The binder covered a surface of an SsgA family sporulation/cell division regulator from Lentzea aerocolonigenes that comprised an exposed strand edge, neighbouring loops and a largely hydrophobic helical stretch near the C-terminus. The binder itself was an 82-residue miniprotein with three helices and one strand. All structures and binding effects described here were computed, and none was measured.

Target sequence: MDHVVARTTTTVRLHTGDGLPVREIDTQLRYDSRDPLVISFVFLLHEQNVLWALGRDLVAAGLIAPAGYGDVVLRPDDQDPGRVEFWFTDGGEGSKLSAPLSEIAAFVDRTHELVPMGEEWLWLDLDAELAKVLPAVE

Starting binder sequence: QDYIDIAKKNYQSYGYKYEDDDDDLDKDDDPKYIIYRLAAIVSYYFYIKFKGAKDDEEKEKELHDQFMEAMDFLKRLAKKLQ

In the starting model, the binder's strand paired with the target backbone at L51 and A53, while its first helix met target D57, L58 and Y69. Its second and third helices lay along the target from E120 to L134. Each candidate was made from, and compared with, the incumbent, the best design up to that point.

The first candidate swapped E to D at position 19 and F to I at position 73, and performed about as well as the incumbent in silico. On the binder's strand, the shorter aspartate only grazed target V50, against which the glutamate had rested. In the third helix, isoleucine preserved the hydrophobic contact with target V133. The starting design stayed in place.

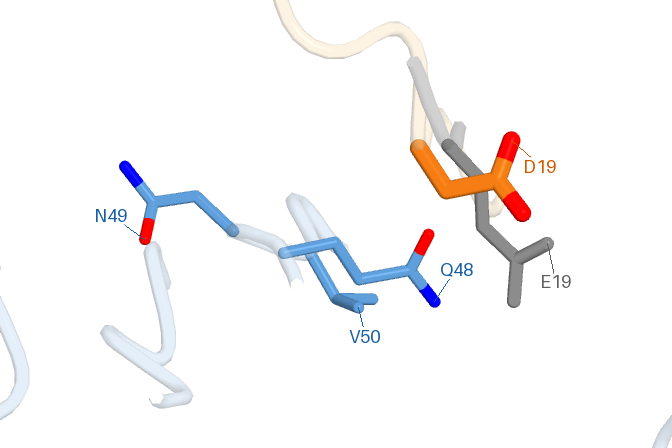
E to D at position 19 near target Q48, N49 and V50, with the old side chain gray, the new one orange and target residues blue. Dashes in these pictures mark polar contacts in a single prediction; only those that persist from model to model count as bonds in the text.

Swapping K to F at position 9 and K to V at position 17 also left in silico performance level, and neither was kept. Phenylalanine lay against target Y69, as lysine had. Valine gave up the strand lysine's contacts with target V50 and W52 and its salt bridge to D90, while binder Y36 gained target V38 and A53. The salt bridge therefore appeared dispensable in this combination.

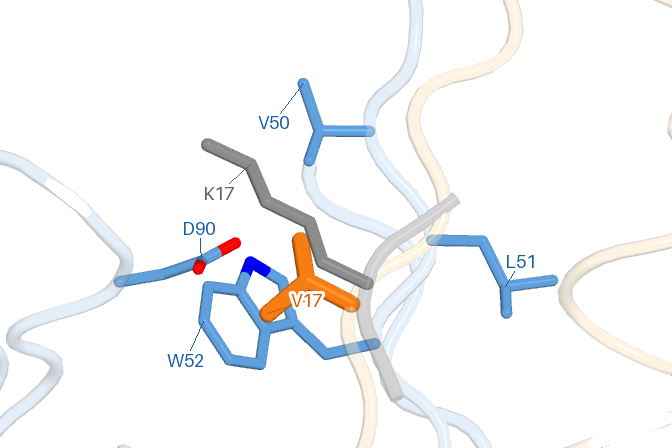
K to V at position 17, with target V50, L51, W52 and D90.

A candidate with E to T at position 19, D to T at position 23 and Y to K at position 45 underperformed in silico. T19 still touched target V50, and loop position 23 remained peripheral. In the second helix, however, lysine lost most of the tyrosine's contact with target L126 and L130. A charge facing these leucines was a plausible cause, though not an isolated one.

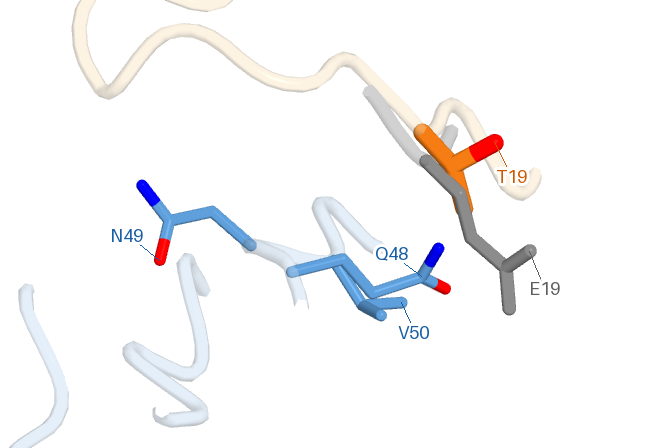
E to T at position 19 beside target Q48, N49 and V50.

Combining Y to R at position 33, Y to H at position 44 and E to D at position 69 gave a candidate that underperformed by a wide margin in silico. It could not be placed reliably on the target. Binder Y33 had hydrogen-bonded to target D35, and binder E69 had touched L134. Binder Y44 had nestled among target L37, E120, W121 and L124, hydrogen-bonding to E120 and the W121 backbone, an arrangement that the smaller histidine might not reproduce.

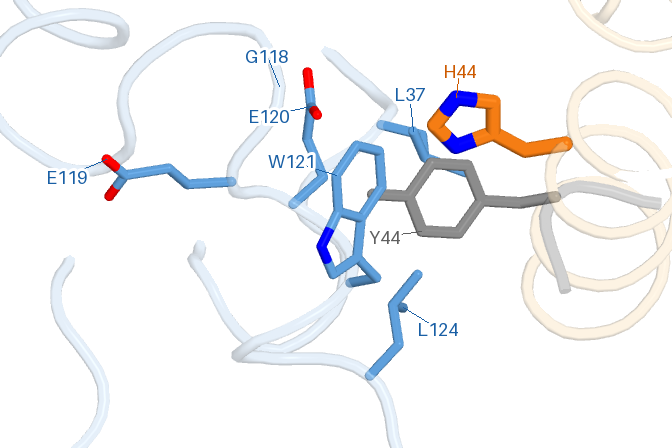
Y to H at position 44, with target L37, E120, W121 and L124.

With Y to W at position 14, K to W at position 17 and Y to Q at position 44, the design underperformed severely in silico. No trustworthy complex emerged. Tryptophans added bulk where Y14 had met target V38 and K17 had met V50 and W52, and glutamine removed the ring at position 44. Suspicion again fell on the loss of Y44, although it was never swapped alone.

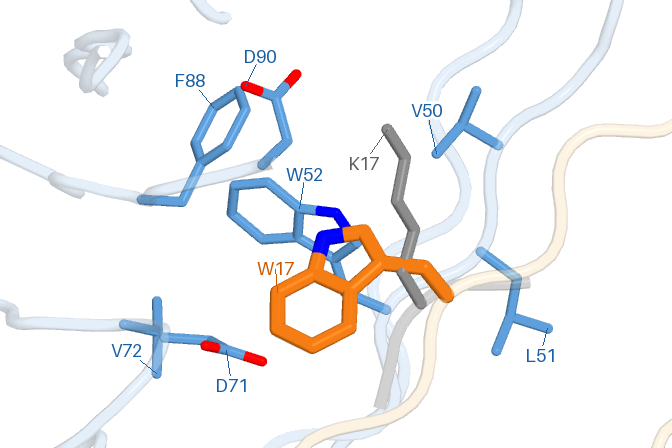
K to W at position 17 among target V50, W52, F88 and D90.

A single swap, Y to F at position 14, outperformed the incumbent in silico and was carried forward. This residue, in the loop before the binder's strand, kept its backbone hydrogen bond with target G55 and its contact with V38, and now also reached A53. Removing the hydroxyl probably let the ring settle against these nonpolar side chains without burying a polar group.

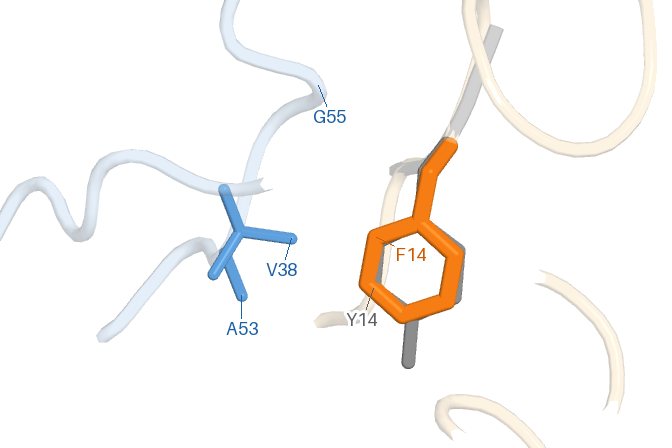
Y to F at position 14, with target V38, A53 and G55.

The next candidate carried Y to P at position 11, E to Y at position 19 and Y to W at position 45, and greatly underperformed in silico. Its binding mode was too uncertain to interpret. Binder Y11 had made little contact, but proline could have disrupted the first helix. Larger rings also replaced E19, beside target V50, and Y45, which had lain against target L124 and L126 and hydrogen-bonded to the L124 backbone.

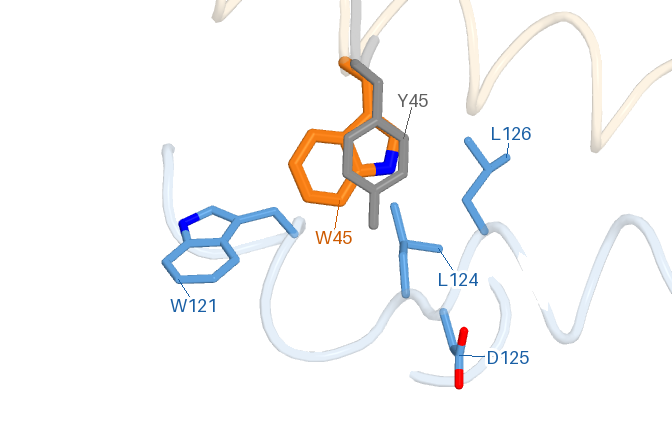
Y to W at position 45 near target W121, L124 and L126.

Together, K to I at position 17, D to Q at position 23 and Y to V at position 33 underperformed heavily in silico. I17 retained only target W52, and Q23 had no lasting partner. In the second helix, V33 lost both the hydrogen bond to target D35 and the contact with A53. Since valine had been tolerated at position 17, the loss of Y33, whose ring and hydroxyl served adjacent nonpolar and acidic residues, seemed the likelier cause.

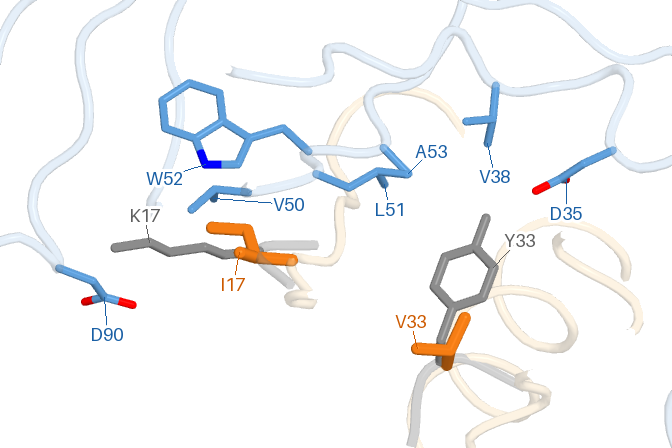
K to I at position 17 and Y to V at position 33, with target D35, W52, A53 and D90.

The swaps Q to Y at position 12, Y to M at position 16 and R to H at position 37 underperformed markedly in silico. Y12 touched target D57, L58 and A61 but lacked the glutamine's backbone hydrogen bond with L58. M16 maintained strand pairing with target A53, whereas H37 lost the arginine's salt bridges to target D35 and E129. The contribution of each loss could not be separated.

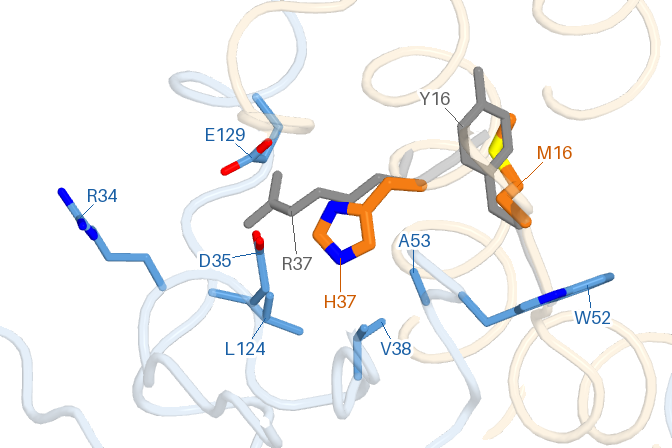
R to H at position 37 and Y to M at position 16, with target D35, W52, A53 and E129.

On its own, L to F at position 25 underperformed in silico. The leucine, in the loop after the binder's strand, had rested on target N49, V50 and L51, but phenylalanine held none of them. Nearby binder K27 also lost target S40 and A53. The rigid ring apparently fitted poorly and unsettled the loop.

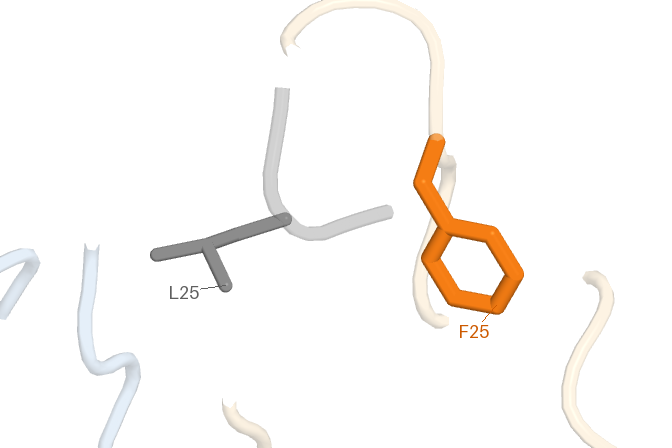
L to F at position 25, with the old binder laid onto the new pose and no target residue close enough to draw.

Another candidate joined L to M at position 25, D to R at position 28 and L to V at position 81, and it underperformed in silico. Flexible methionine preserved the leucine's contacts, and position 81 stayed off the interface. In the binder's loop, D28 had sat near target D35, but R28 approached target R34, so the charge reversal may simply have exchanged one repulsion for another.

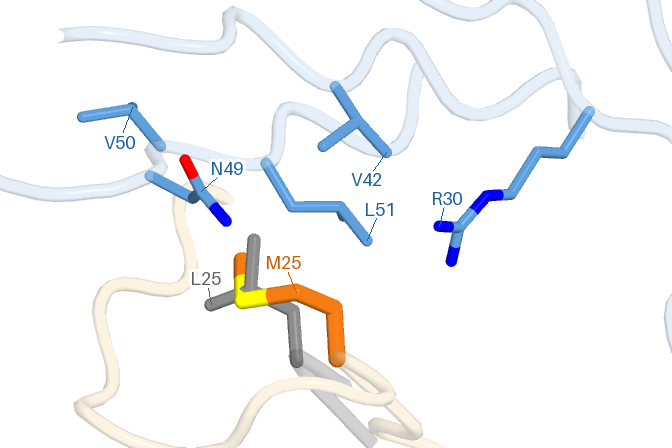
L to M at position 25 beside target N49, V50 and L51.

Introducing D to E at position 20, A to Q at position 40 and V to P at position 42 produced a design that underperformed drastically in silico. No dependable docking was found. The original residues had only brushed target N49, L37 and L126, respectively, so lost contacts explained little. Proline may have broken the second helix, or glutamine may have crowded its target-facing side.

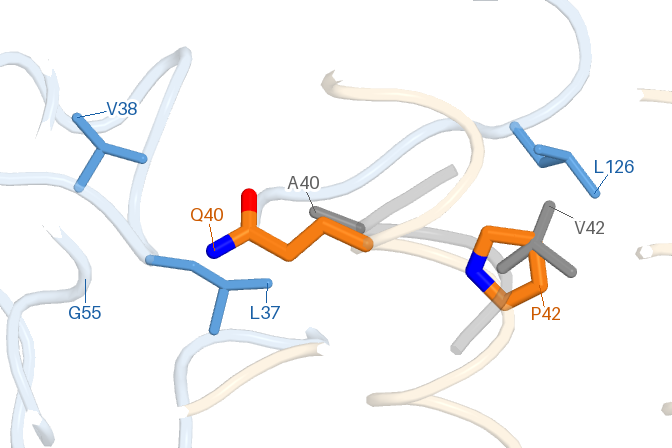
A to Q at position 40 and V to P at position 42, with target L37, V38 and L126.

A candidate bearing K to R at position 9, D to E at position 28 and F to V at position 73 outperformed the incumbent in silico and replaced it. R9 stayed against target Y69, and E28 drew away from target D35 in this model. V73 reached target V133, which the phenylalanine had ceased to hold, while binder Y45 and F46 gained target L130. Closer helix packing and reduced repulsion were both possible explanations.

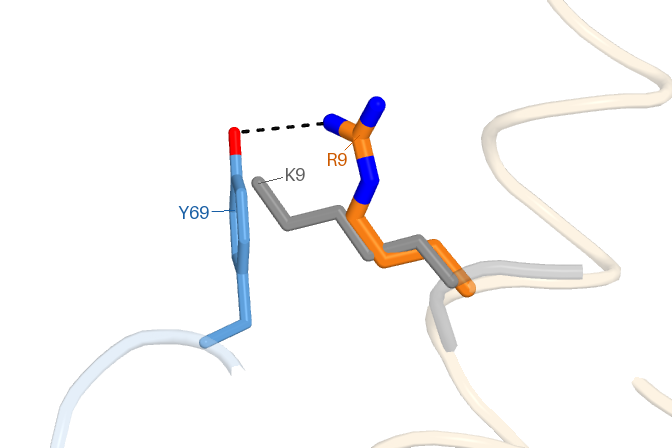
K to R at position 9 beside target Y69.

The swap L to K at position 38 made no appreciable difference in silico and was not adopted. The second-helix leucine had touched target E129, K132 and V133. Lysine kept V133 and formed a salt bridge with E129, a gain perhaps offset by lost packing and the cost of desolvating a charge.

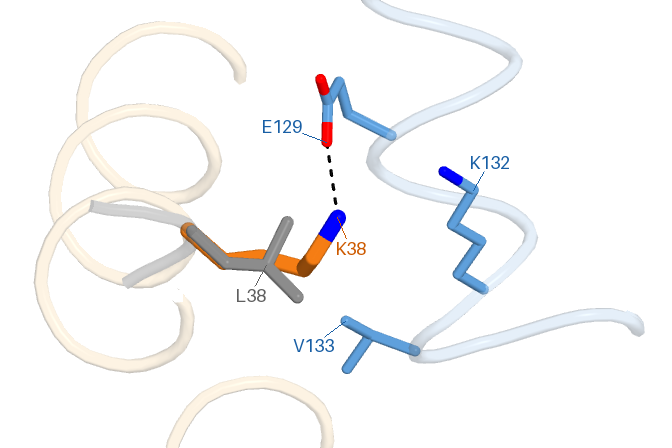
L to K at position 38, with target E129, K132 and V133.

Pairing R to L at position 9 with F to N at position 14 yielded a candidate that underperformed in silico. L9 still met target Y69, but N14 abandoned target V38, A53 and the backbone bond with G55. Binder Q12 also lost its hydrogen bonds to target D57 and L58. This pattern suggested that the ring at position 14 helped anchor the whole segment.

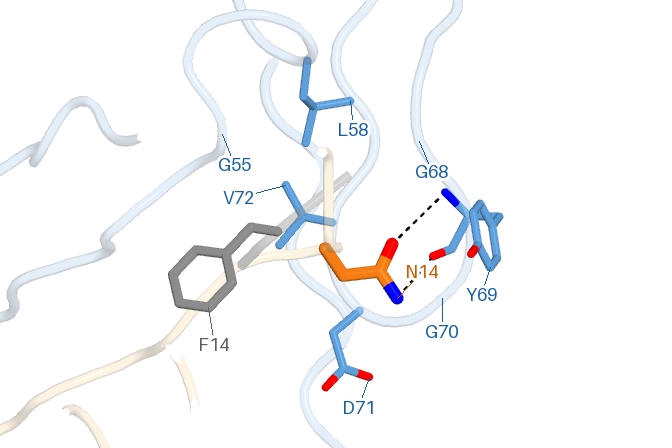
F to N at position 14, with target G55, Y69, G70 and D71.

Tested alone, D to Q at position 23 matched the incumbent in silico and was set aside. The aspartate had by then formed a hydrogen bond with target N49, whereas glutamine merely skimmed N49 and R30. That bond evidently counted for little, and this swap was an unlikely source of the earlier three-swap setback.

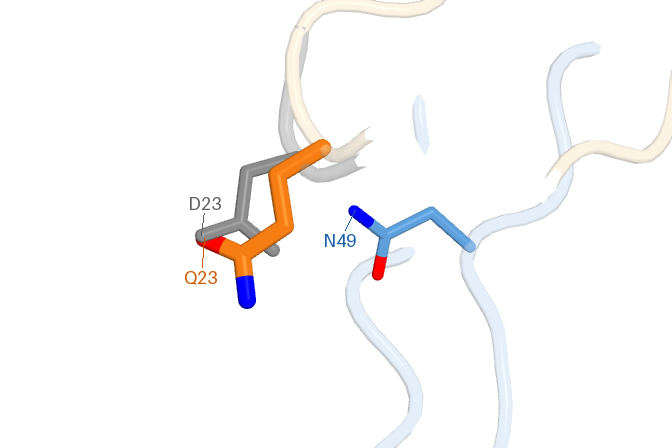
D to Q at position 23 near target N49.

Swapping E to L at position 19 and D to W at position 24 gave a design that underperformed in silico. L19 kept target V50 and added Q48, while loop position 24 traded a glancing contact with target R30 for one with N49. These contacts did not explain the decline.

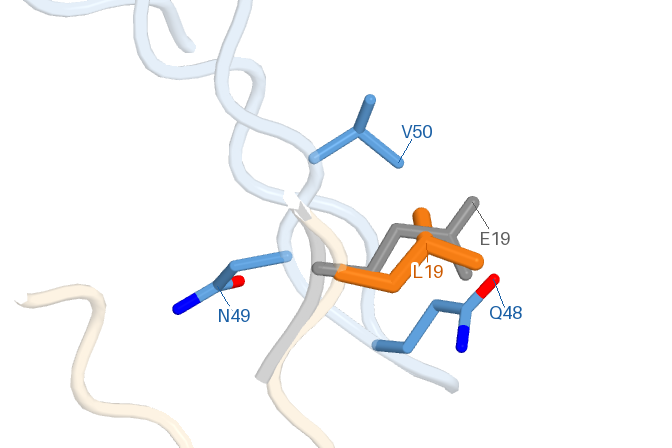
E to L at position 19, with target Q48, N49 and V50.

With D to S at position 20 and R to S at position 37, the candidate outperformed the incumbent in silico, and both swaps were retained. Where aspartate had scarcely met the target, S20 formed a backbone hydrogen bond with N49, extending the strand pairing. S37 surrendered the salt bridges to target D35 and E129, while binder Y44 gained target L126. The longer pairing may have driven the gain, but neither swap was isolated.

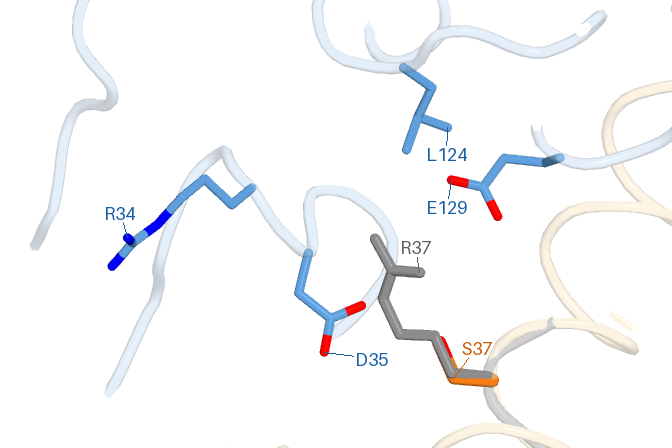
R to S at position 37, with target R34, D35, L124 and E129.

This candidate was the best overall and far outperformed the starting design in silico, with a confidently predicted interface. It carried R9, F14, S20, E28, S37 and V73. In its model, E28 again lay near target D35, weakening the case for relieved repulsion.

Final binder sequence: QDYIDIAKRNYQSFGYKYESDDDDLDKEDDPKYIIYSLAAIVSYYFYIKFKGAKDDEEKEKELHDQFMEAMDVLKRLAKKLQ

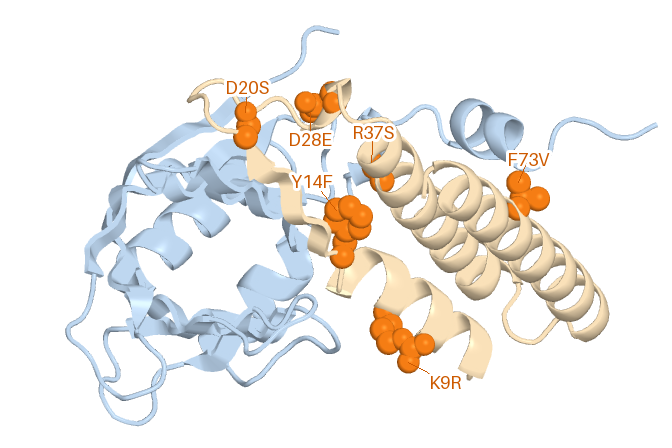
The final complex, with the target pale blue, the binder pale orange and side chains that differ from the start as orange spheres.

Taken together, the predictions favored a binder whose strand paired through positions 16, 18 and 20 with target A53, L51 and N49. Flanking it, they favored phenylalanine at position 14 against target V38 and A53, and leucine rather than phenylalanine at position 25. On evidence from combined swaps, they also favored tyrosines at position 33, for target D35 and A53, at position 44, for the site around W121, and at position 45, for L126 and L130, with a hydrophobic residue at position 73 facing V133. Salt bridges from binder positions 17, 37 and 38 appeared optional. The changes to avoid, by these predictions, were prolines within helices, a small polar residue at position 14, arginine at position 28 near target R34, and replacement of the second helix's interface tyrosines.